Student: How does a helical binder grip a surface that mixes aromatic rings, backbone polar groups and charges of both signs? The target is a cysteine methyltransferase from an Anaerolineae bacterium, possibly just one domain.

Target sequence: MPERNFFEKVWLVTLQIPRGRVTWYGAIAEMLDAPRAARTVGWALNALTPEQSQRIPWQRVINKAGRCSIRHAGLTPDDQQALLEEEGIEFDERGYTDFGRFGWEGLTPEEVRELLARGRLPWETDSISG

Starting binder: SEEEKAIKEFQELMQAVHEAMQKYPGPEGIEILKEEYNKLVAGMERLAKSPALSEEKRQWMRENIKIAKSGFKEYVAELRAQ

This is the structural model for those sequences.
Amino acid sequence: MPERNFFEKVWLVTLQIPRGRVTWYGAIAEMLDAPRAARTVGWALNALTPEQSQRIPWQRVINKAGRCSIRHAGLTPDDQQALLEEEGIEFDERGYTDFGRFGWEGLTPEEVRELLARGRLPWETDSISG
Amino acid sequence: SEEEKAIKEFQELMQAVHEAMQKYPGPEGIEILKEEYNKLVAGMERLAKSPALSEEKRQWMRENIKIAKSGFKEYVAELRAQ
Repeated sequence: MPERNFFEKVWLVTLQIPRGRVTWYGAIAEMLDAPRAARTVGWALNALTPEQSQRIPWQRVINKAGRCSIRHAGLTPDDQQALLEEEGIEFDERGYTDFGRFGWEGLTPEEVRELLARGRLPWETDSISG
Repeated sequence: SEEEKAIKEFQELMQAVHEAMQKYPGPEGIEILKEEYNKLVAGMERLAKSPALSEEKRQWMRENIKIAKSGFKEYVAELRAQ
């Protein structure tokens, strides 16, 4: 039986987004074979606790138009954009970035299966002892 | 811990809404979705006042209440436009 709930799956995929790259909510939903779940991807990112948010690169998920839209842990979309600019991502004067330049290619279905079977969230490795 | 249990409760309520949205993807499911949504909001309101959470996490819960309310309103409007 699957041991990962949908939120954990979103977090595992989000961990794979390289620094300096972005993807959008619907792309993650499609990778997880849940193409109608883009809103739930957003909810999963907002469900990260403040501590978990420091260890999952939630900022690398933006809307399909290329604009930051997450309000999370006291941060606004402008704060999200500033985090991404620190990673080297460029936004135009209207707040849009170019997926052609900064978009993440995503994971293949095989890579997703492997990630869900063997991947670990950061806080799961904190407690490995004995 | 009491805090870990509270966070799991919140995540389970969120999961229930997600599962209802998958099971009832059209406008015929709006009333069922409202029931699950109301449980989620009621749970978040309890947790926002819970001594099991730090003040930082209570504030984080208050932020999630706002997000859930606006997001659900938008989602229902989209379903009705189908």

Tutor: It has to cover greasy patches while giving polar groups suitable partners, here mainly with its first and third helices. All structures and binding changes we discuss come from computation, not experiment.

Student: What happens with K to D at position 57, in the third helix?

Tutor: The binder is predicted to bind far worse. Its K57 forms a salt bridge with target E51, while the variant has no reliable pose. Aspartate probably turns attraction into repulsion. The starting design remains the incumbent, our best so far.

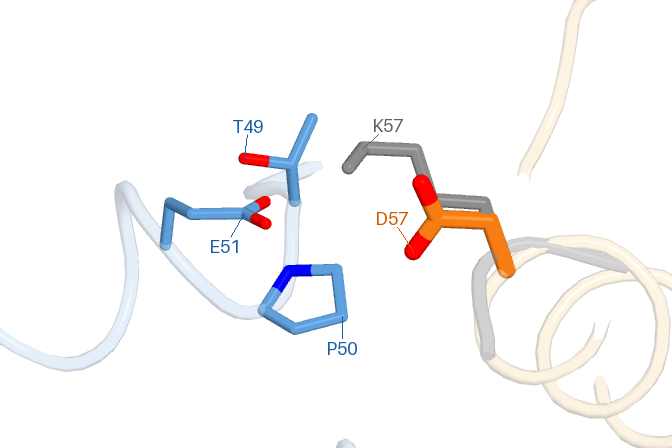
K to D at position 57 near target T49, P50 and E51, overlaid on the earlier pose, with the old side chain gray, the new orange and target residues blue. Throughout, dashed lines are the polar contacts of just the one model drawn; the text follows the consensus of the predictions, so the two can differ.

Student: And E to K at position 63, on the same helix?

Tutor: That is computed to be unfavorable, so it is dropped. Binder E63 hydrogen-bonds to the backbone of target A73 and G74; lysine only grazes G74, presumably because it cannot accept those bonds. Binder W60 and N64 also lose their bonds to target N46's backbone.

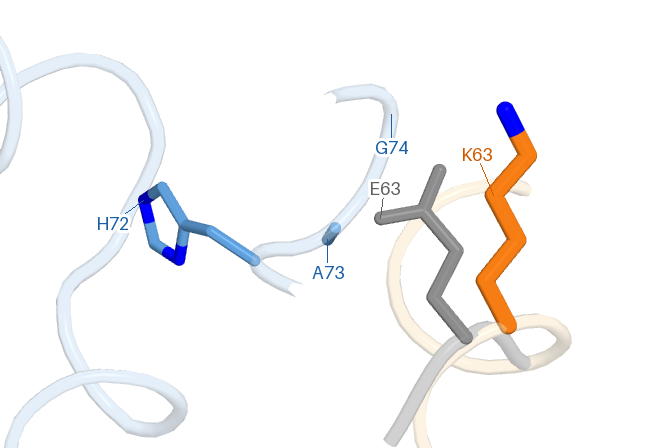
E to K at position 63, with target H72, A73 and G74.

Student: What about Q to N at position 15, in the first helix, with K to A at position 66, in the third?

Tutor: The modelled interaction gets stronger, making this the incumbent. Binder Q15 rests against target N5; the shorter asparagine also touches F7 and hydrogen-bonds to F6's backbone. Binder Q11 gains a bond to target Q52, and binder M21 meets target T40. Position 66 makes no steady contact either way, but the paired replacements cannot be credited separately.

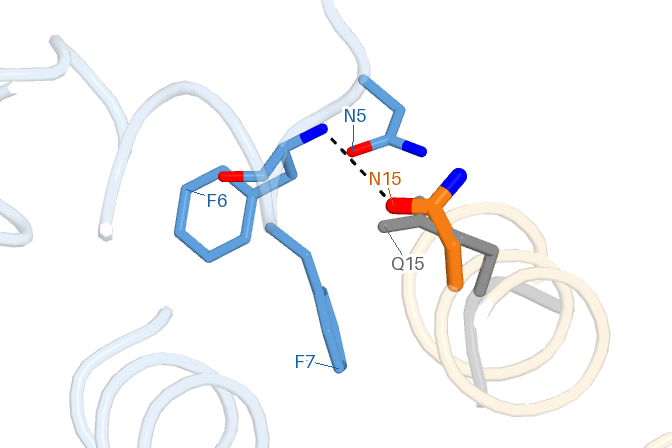
Q to N at position 15, with target N5, F6 and F7.

Student: How does M to L at position 14, in the first helix, fare?

Tutor: It is predicted to destabilize the complex greatly, and is discarded. Binder M14 lies against target F7 and W43. Leucine touches both, plus T40, but the pose shifts, breaking binder H18's hydrogen bond to T40 and Q11's to Q52. A branched chain may fit these rings less well than flexible methionine.

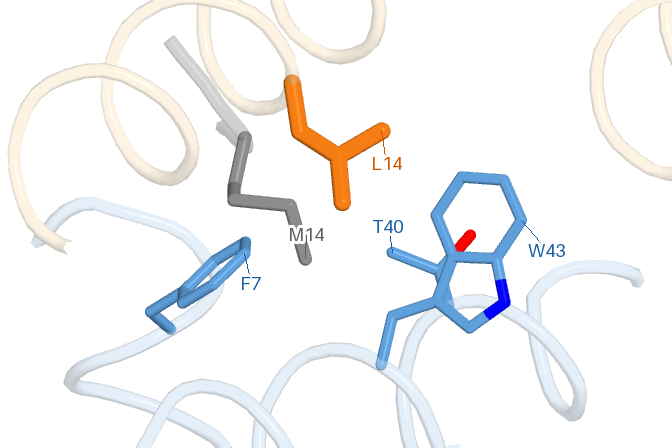
M to L at position 14, with target F7, T40 and W43.

Student: Suppose the step is W to F at position 60, in the third helix?

Tutor: The modelled interaction gets much weaker, so tryptophan stays. It covers target A47 through P50 and hydrogen-bonds to the backbone of N46 and L48. Phenylalanine, smaller and lacking the ring NH, sits against target W43 and N46 in a shifted pose.

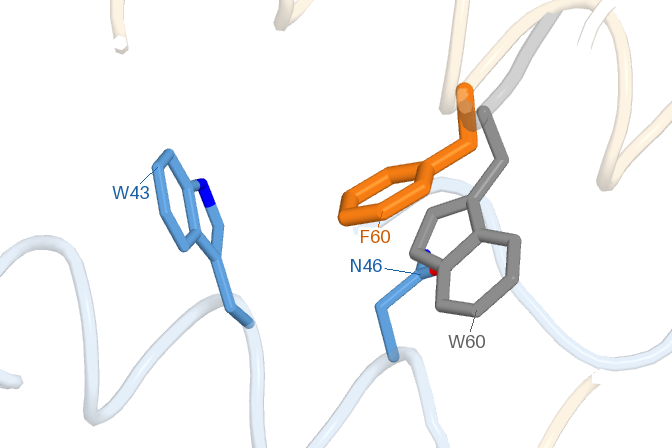
W to F at position 60, with target W43 and N46 and the old binder overlaid on the new pose.

Student: And W to S at position 60?

Tutor: That is predicted to be strongly deleterious, and is rejected. No dependable pose emerges. Serine can donate a hydrogen bond, but probably lacks the indole's reach and covering surface.

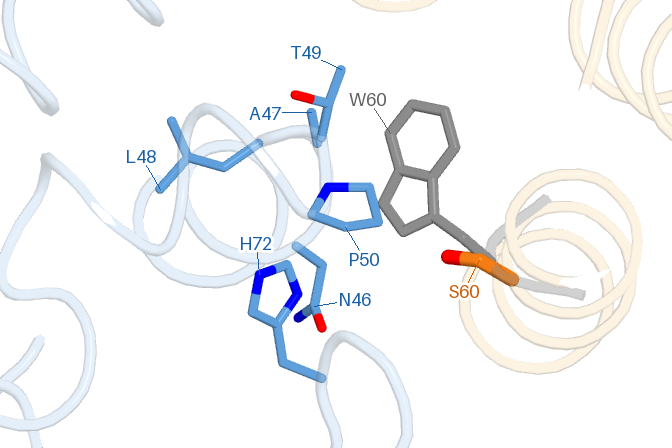
W to S at position 60, overlaid on the earlier pose, with target N46 through P50 and H72.

Student: What of M to L at position 14 together with W to Y at position 60?

Tutor: This pair is predicted to bind far worse, and neither is kept. The pose is too uncertain to read contacts. Since leucine alone is already costly, tyrosine's own effect is unknown.

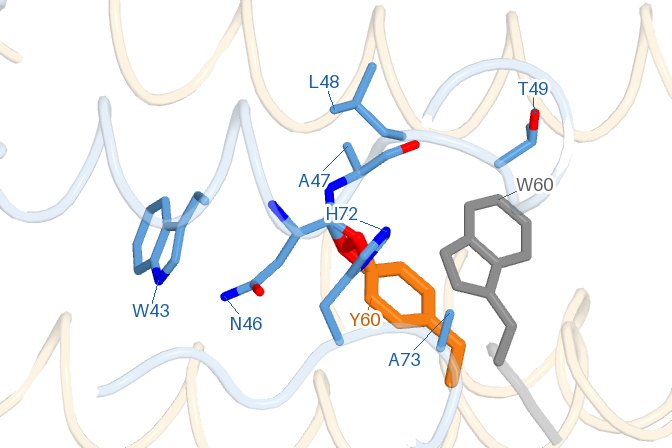
W to Y at position 60, with target W43, N46 through T49, H72 and A73.

Student: How about K to H at position 57?

Tutor: The replacement is predicted to be beneficial and joins the incumbent. Histidine trades the salt bridge with target E51 for a hydrogen bond and lies against P50 and E51, though binder M21 leaves target T40. A compact ring with a donor seems to suit this spot, without needing a full positive charge.

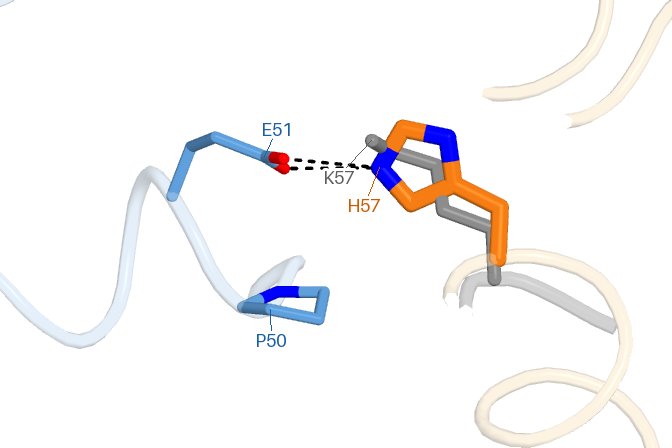
K to H at position 57, with target P50 and E51.

Student: And Q to Y at position 11, in the first helix?

Tutor: It is predicted to be neutral, so glutamine stays. Both residues touch target W11 and hydrogen-bond to Q52 and the A47 backbone. Tyrosine adds packing on A47, but binder N15 loses its bonds to the backbone of target F6 and F7.

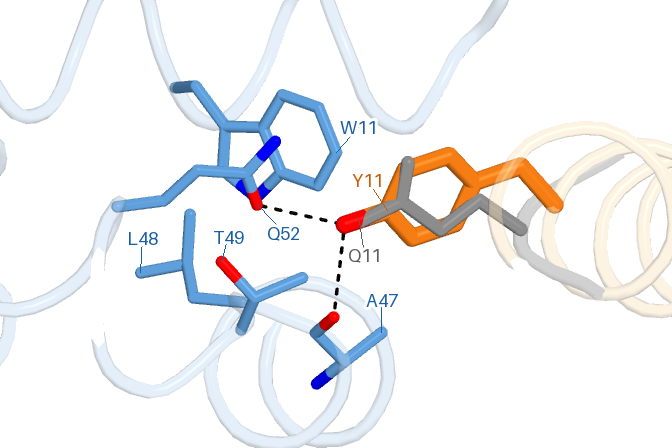
Q to Y at position 11, with target W11, A47, L48, T49 and Q52.

Student: What does A to M at position 68, in the third helix, do?

Tutor: It is predicted to stabilize the complex, and is carried forward. Alanine scarcely reaches target W43, whereas methionine settles against it, plausibly burying more of the ring. Binder M21 regains target T40, while W60 loses its contact with target A47 and its bond to N46.

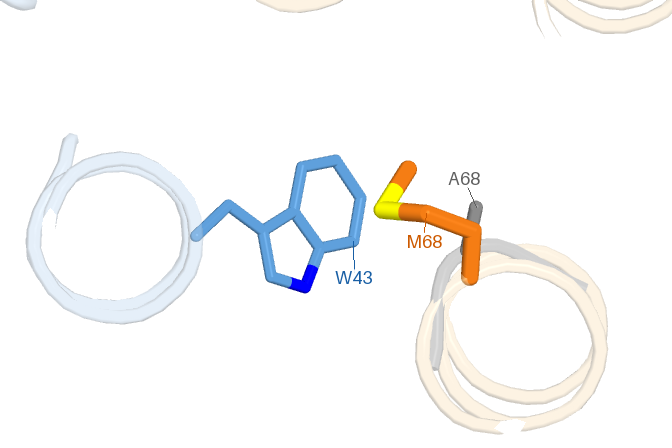
A to M at position 68, with target W43.

Student: And M to L at position 14 on this incumbent?

Tutor: It is again computed to be highly unfavorable, so methionine remains. Leucine keeps the contacts with target F7 and W43, and binder V17 even gains one with W43. The contacts don't explain this outcome.

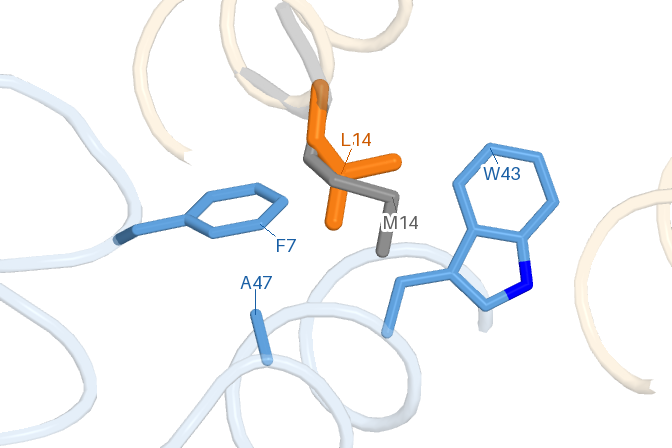
M to L at position 14, with target F7, W43 and A47.

Student: What about Y to F at position 75, in the third helix?

Tutor: The variant is predicted to bind much worse and is set aside. Either ring lies against target R39, yet binder Q11 loses its bond to target Q52, and N15 its hold on target F7. The hydroxyl may matter, though no bond from it is evident.

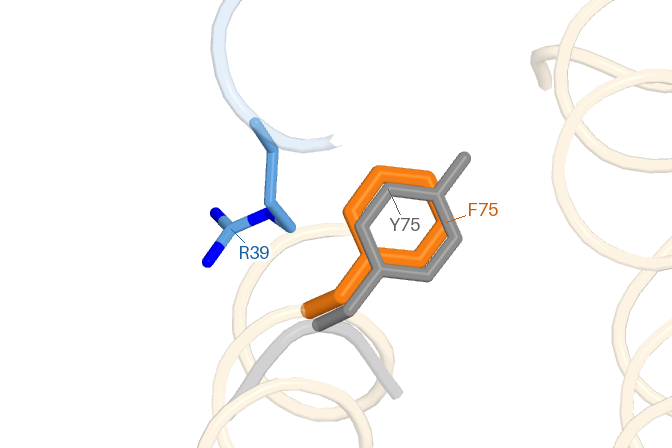
Y to F at position 75, with target R39.

Student: And E to V at position 56, on that helix?

Tutor: The modelled interaction is about unchanged, as is the incumbent. Both side chains rest on target P50, suggesting that this contact needs no charge.

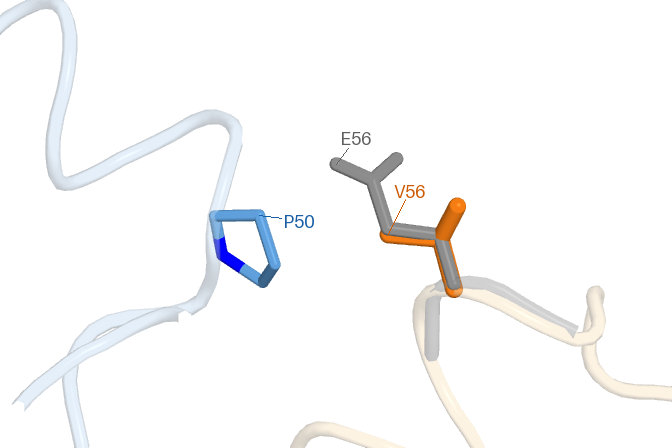
E to V at position 56, with target P50.

Student: How does Y to W at position 75 fare?

Tutor: It is predicted to destabilize the complex severely, so tyrosine stays. Tryptophan still meets target R39, but the same distant contacts vanish as with phenylalanine. Apparently an aromatic ring alone is insufficient; tyrosine's particular shape and polarity may count.

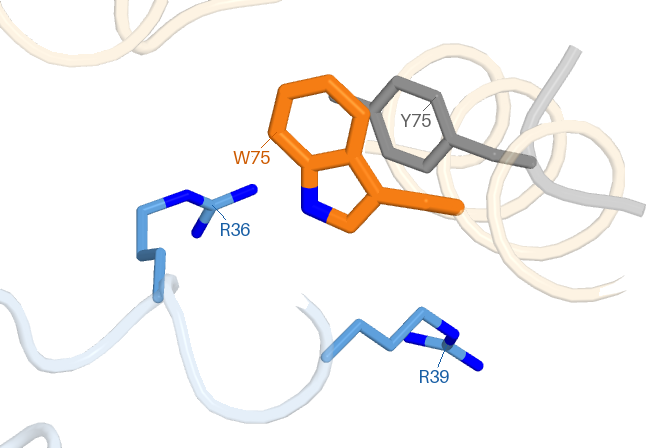
Y to W at position 75, with target R36 and R39.

Student: What about its neighbor, E to K at position 74?

Tutor: The modelled interaction gets far weaker, and glutamate is retained. Both residues only brush target R39, so direct contacts say little. Placing a positive charge near that arginine probably causes repulsion, which acts at a distance.

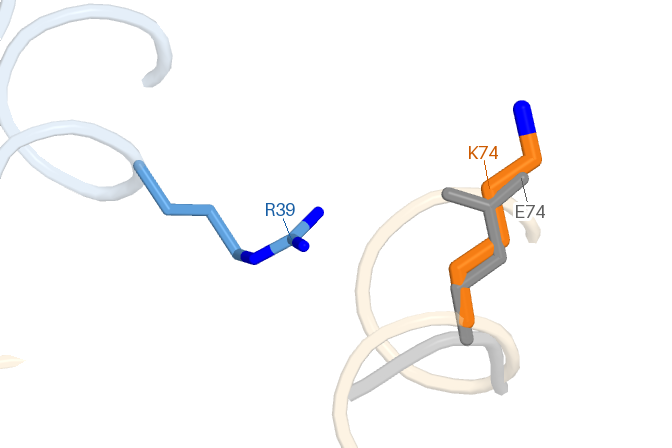
E to K at position 74, with target R39.

Student: And Q to A at position 11?

Tutor: That is computed to be roughly neutral and isn't adopted. Alanine gives up glutamine's contacts with target W11, A47 and Q52, and nearby packing rearranges. Those hydrogen bonds appear dispensable, perhaps because water serves as well.

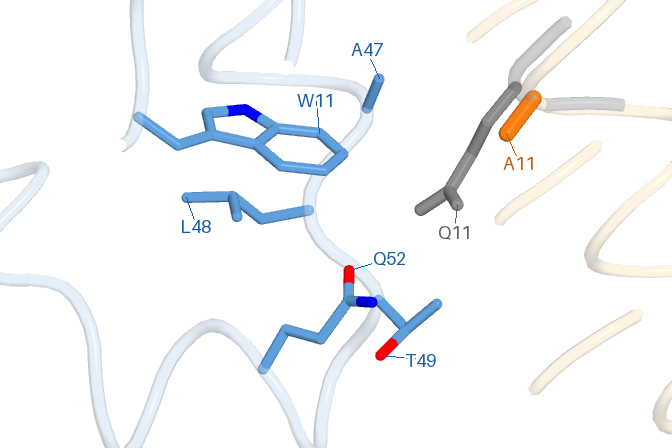
Q to A at position 11, with target W11, A47, L48, T49 and Q52.

Student: What happens with E to Q at position 78, in the third helix?

Tutor: It is predicted to be strongly deleterious, so the incumbent stands. Binder E78 forms a salt bridge with target R39; with glutamine, no trustworthy pose appears. Their shapes are similar, which points to the charge.

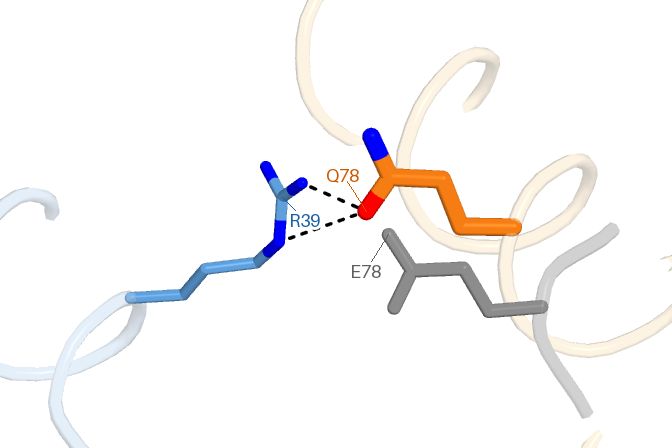
E to Q at position 78, with target R39.

Student: And P to N at position 25, in the loop after the first helix?

Tutor: The binder is predicted to bind better and becomes the incumbent. Proline hardly touches target R36, whereas N25 hydrogen-bonds to it through the binder's backbone, so a freer loop may be what helps. Packing also shifts: binder V17 gains target W43 as M14 loses it, and binder I7 and F10 lose their contacts.

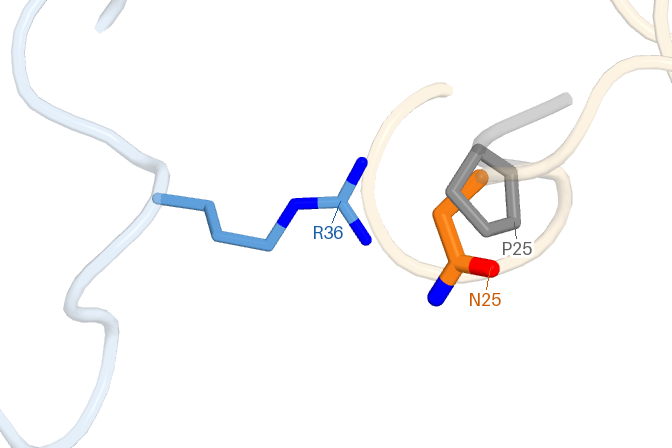
P to N at position 25, with target R36.

Student: What about E to Q at position 19, in the first helix?

Tutor: It is predicted to be neutral and isn't kept. Either residue just skims target F6, so the charge probably matters little there.

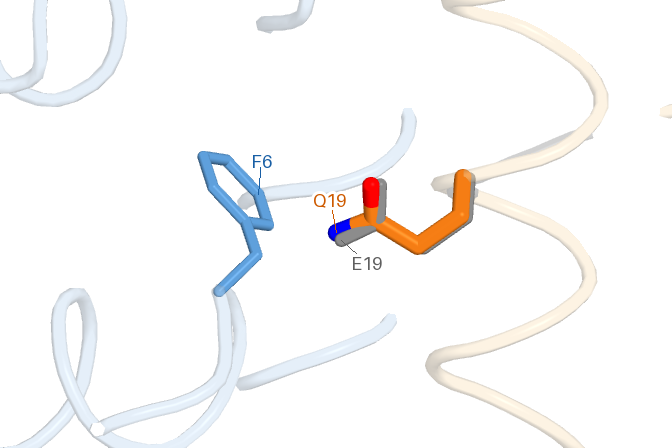
E to Q at position 19, with target F6.

Student: Which design is best overall?

Tutor: The one carrying N15, N25, H57, A66 and M68. It is predicted to bind far better than the start, with a confidently modelled interface.

Final binder: SEEEKAIKEFQELMNAVHEAMQKYNGPEGIEILKEEYNKLVAGMERLAKSPALSEEHRQWMRENIAIMKSGFKEYVAELRAQ

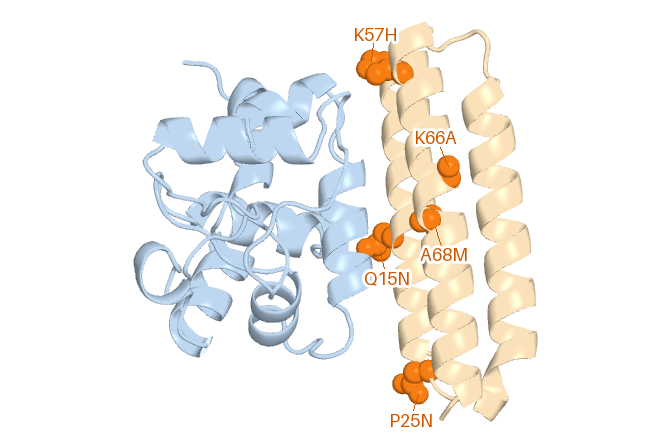
The final complex, with the target pale blue, the binder pale orange and side chains that differ from the start as orange spheres.

Student: So what does this target want from a binder?

Tutor: The predictions favor tryptophan at binder position 60, spanning target N46 through P50, and methionines at 14 and 68 against target F7 and W43. Around target R39 they favor glutamates at 74 and 78 with tyrosine at 75. Histidine at 57 suits target E51, and asparagine at 25 lets the loop meet target R36. Asparagine at 15 bonds to the target's backbone, though its benefit is only seen alongside alanine at 66. Positions 11, 19 and 56 tolerate the replacements tried. The predictions argue against aspartate at 57, lysine at 63 or 74, neutralizing 78, shrinking 60, and seemingly mild swaps such as leucine at 14 or phenylalanine or tryptophan at 75.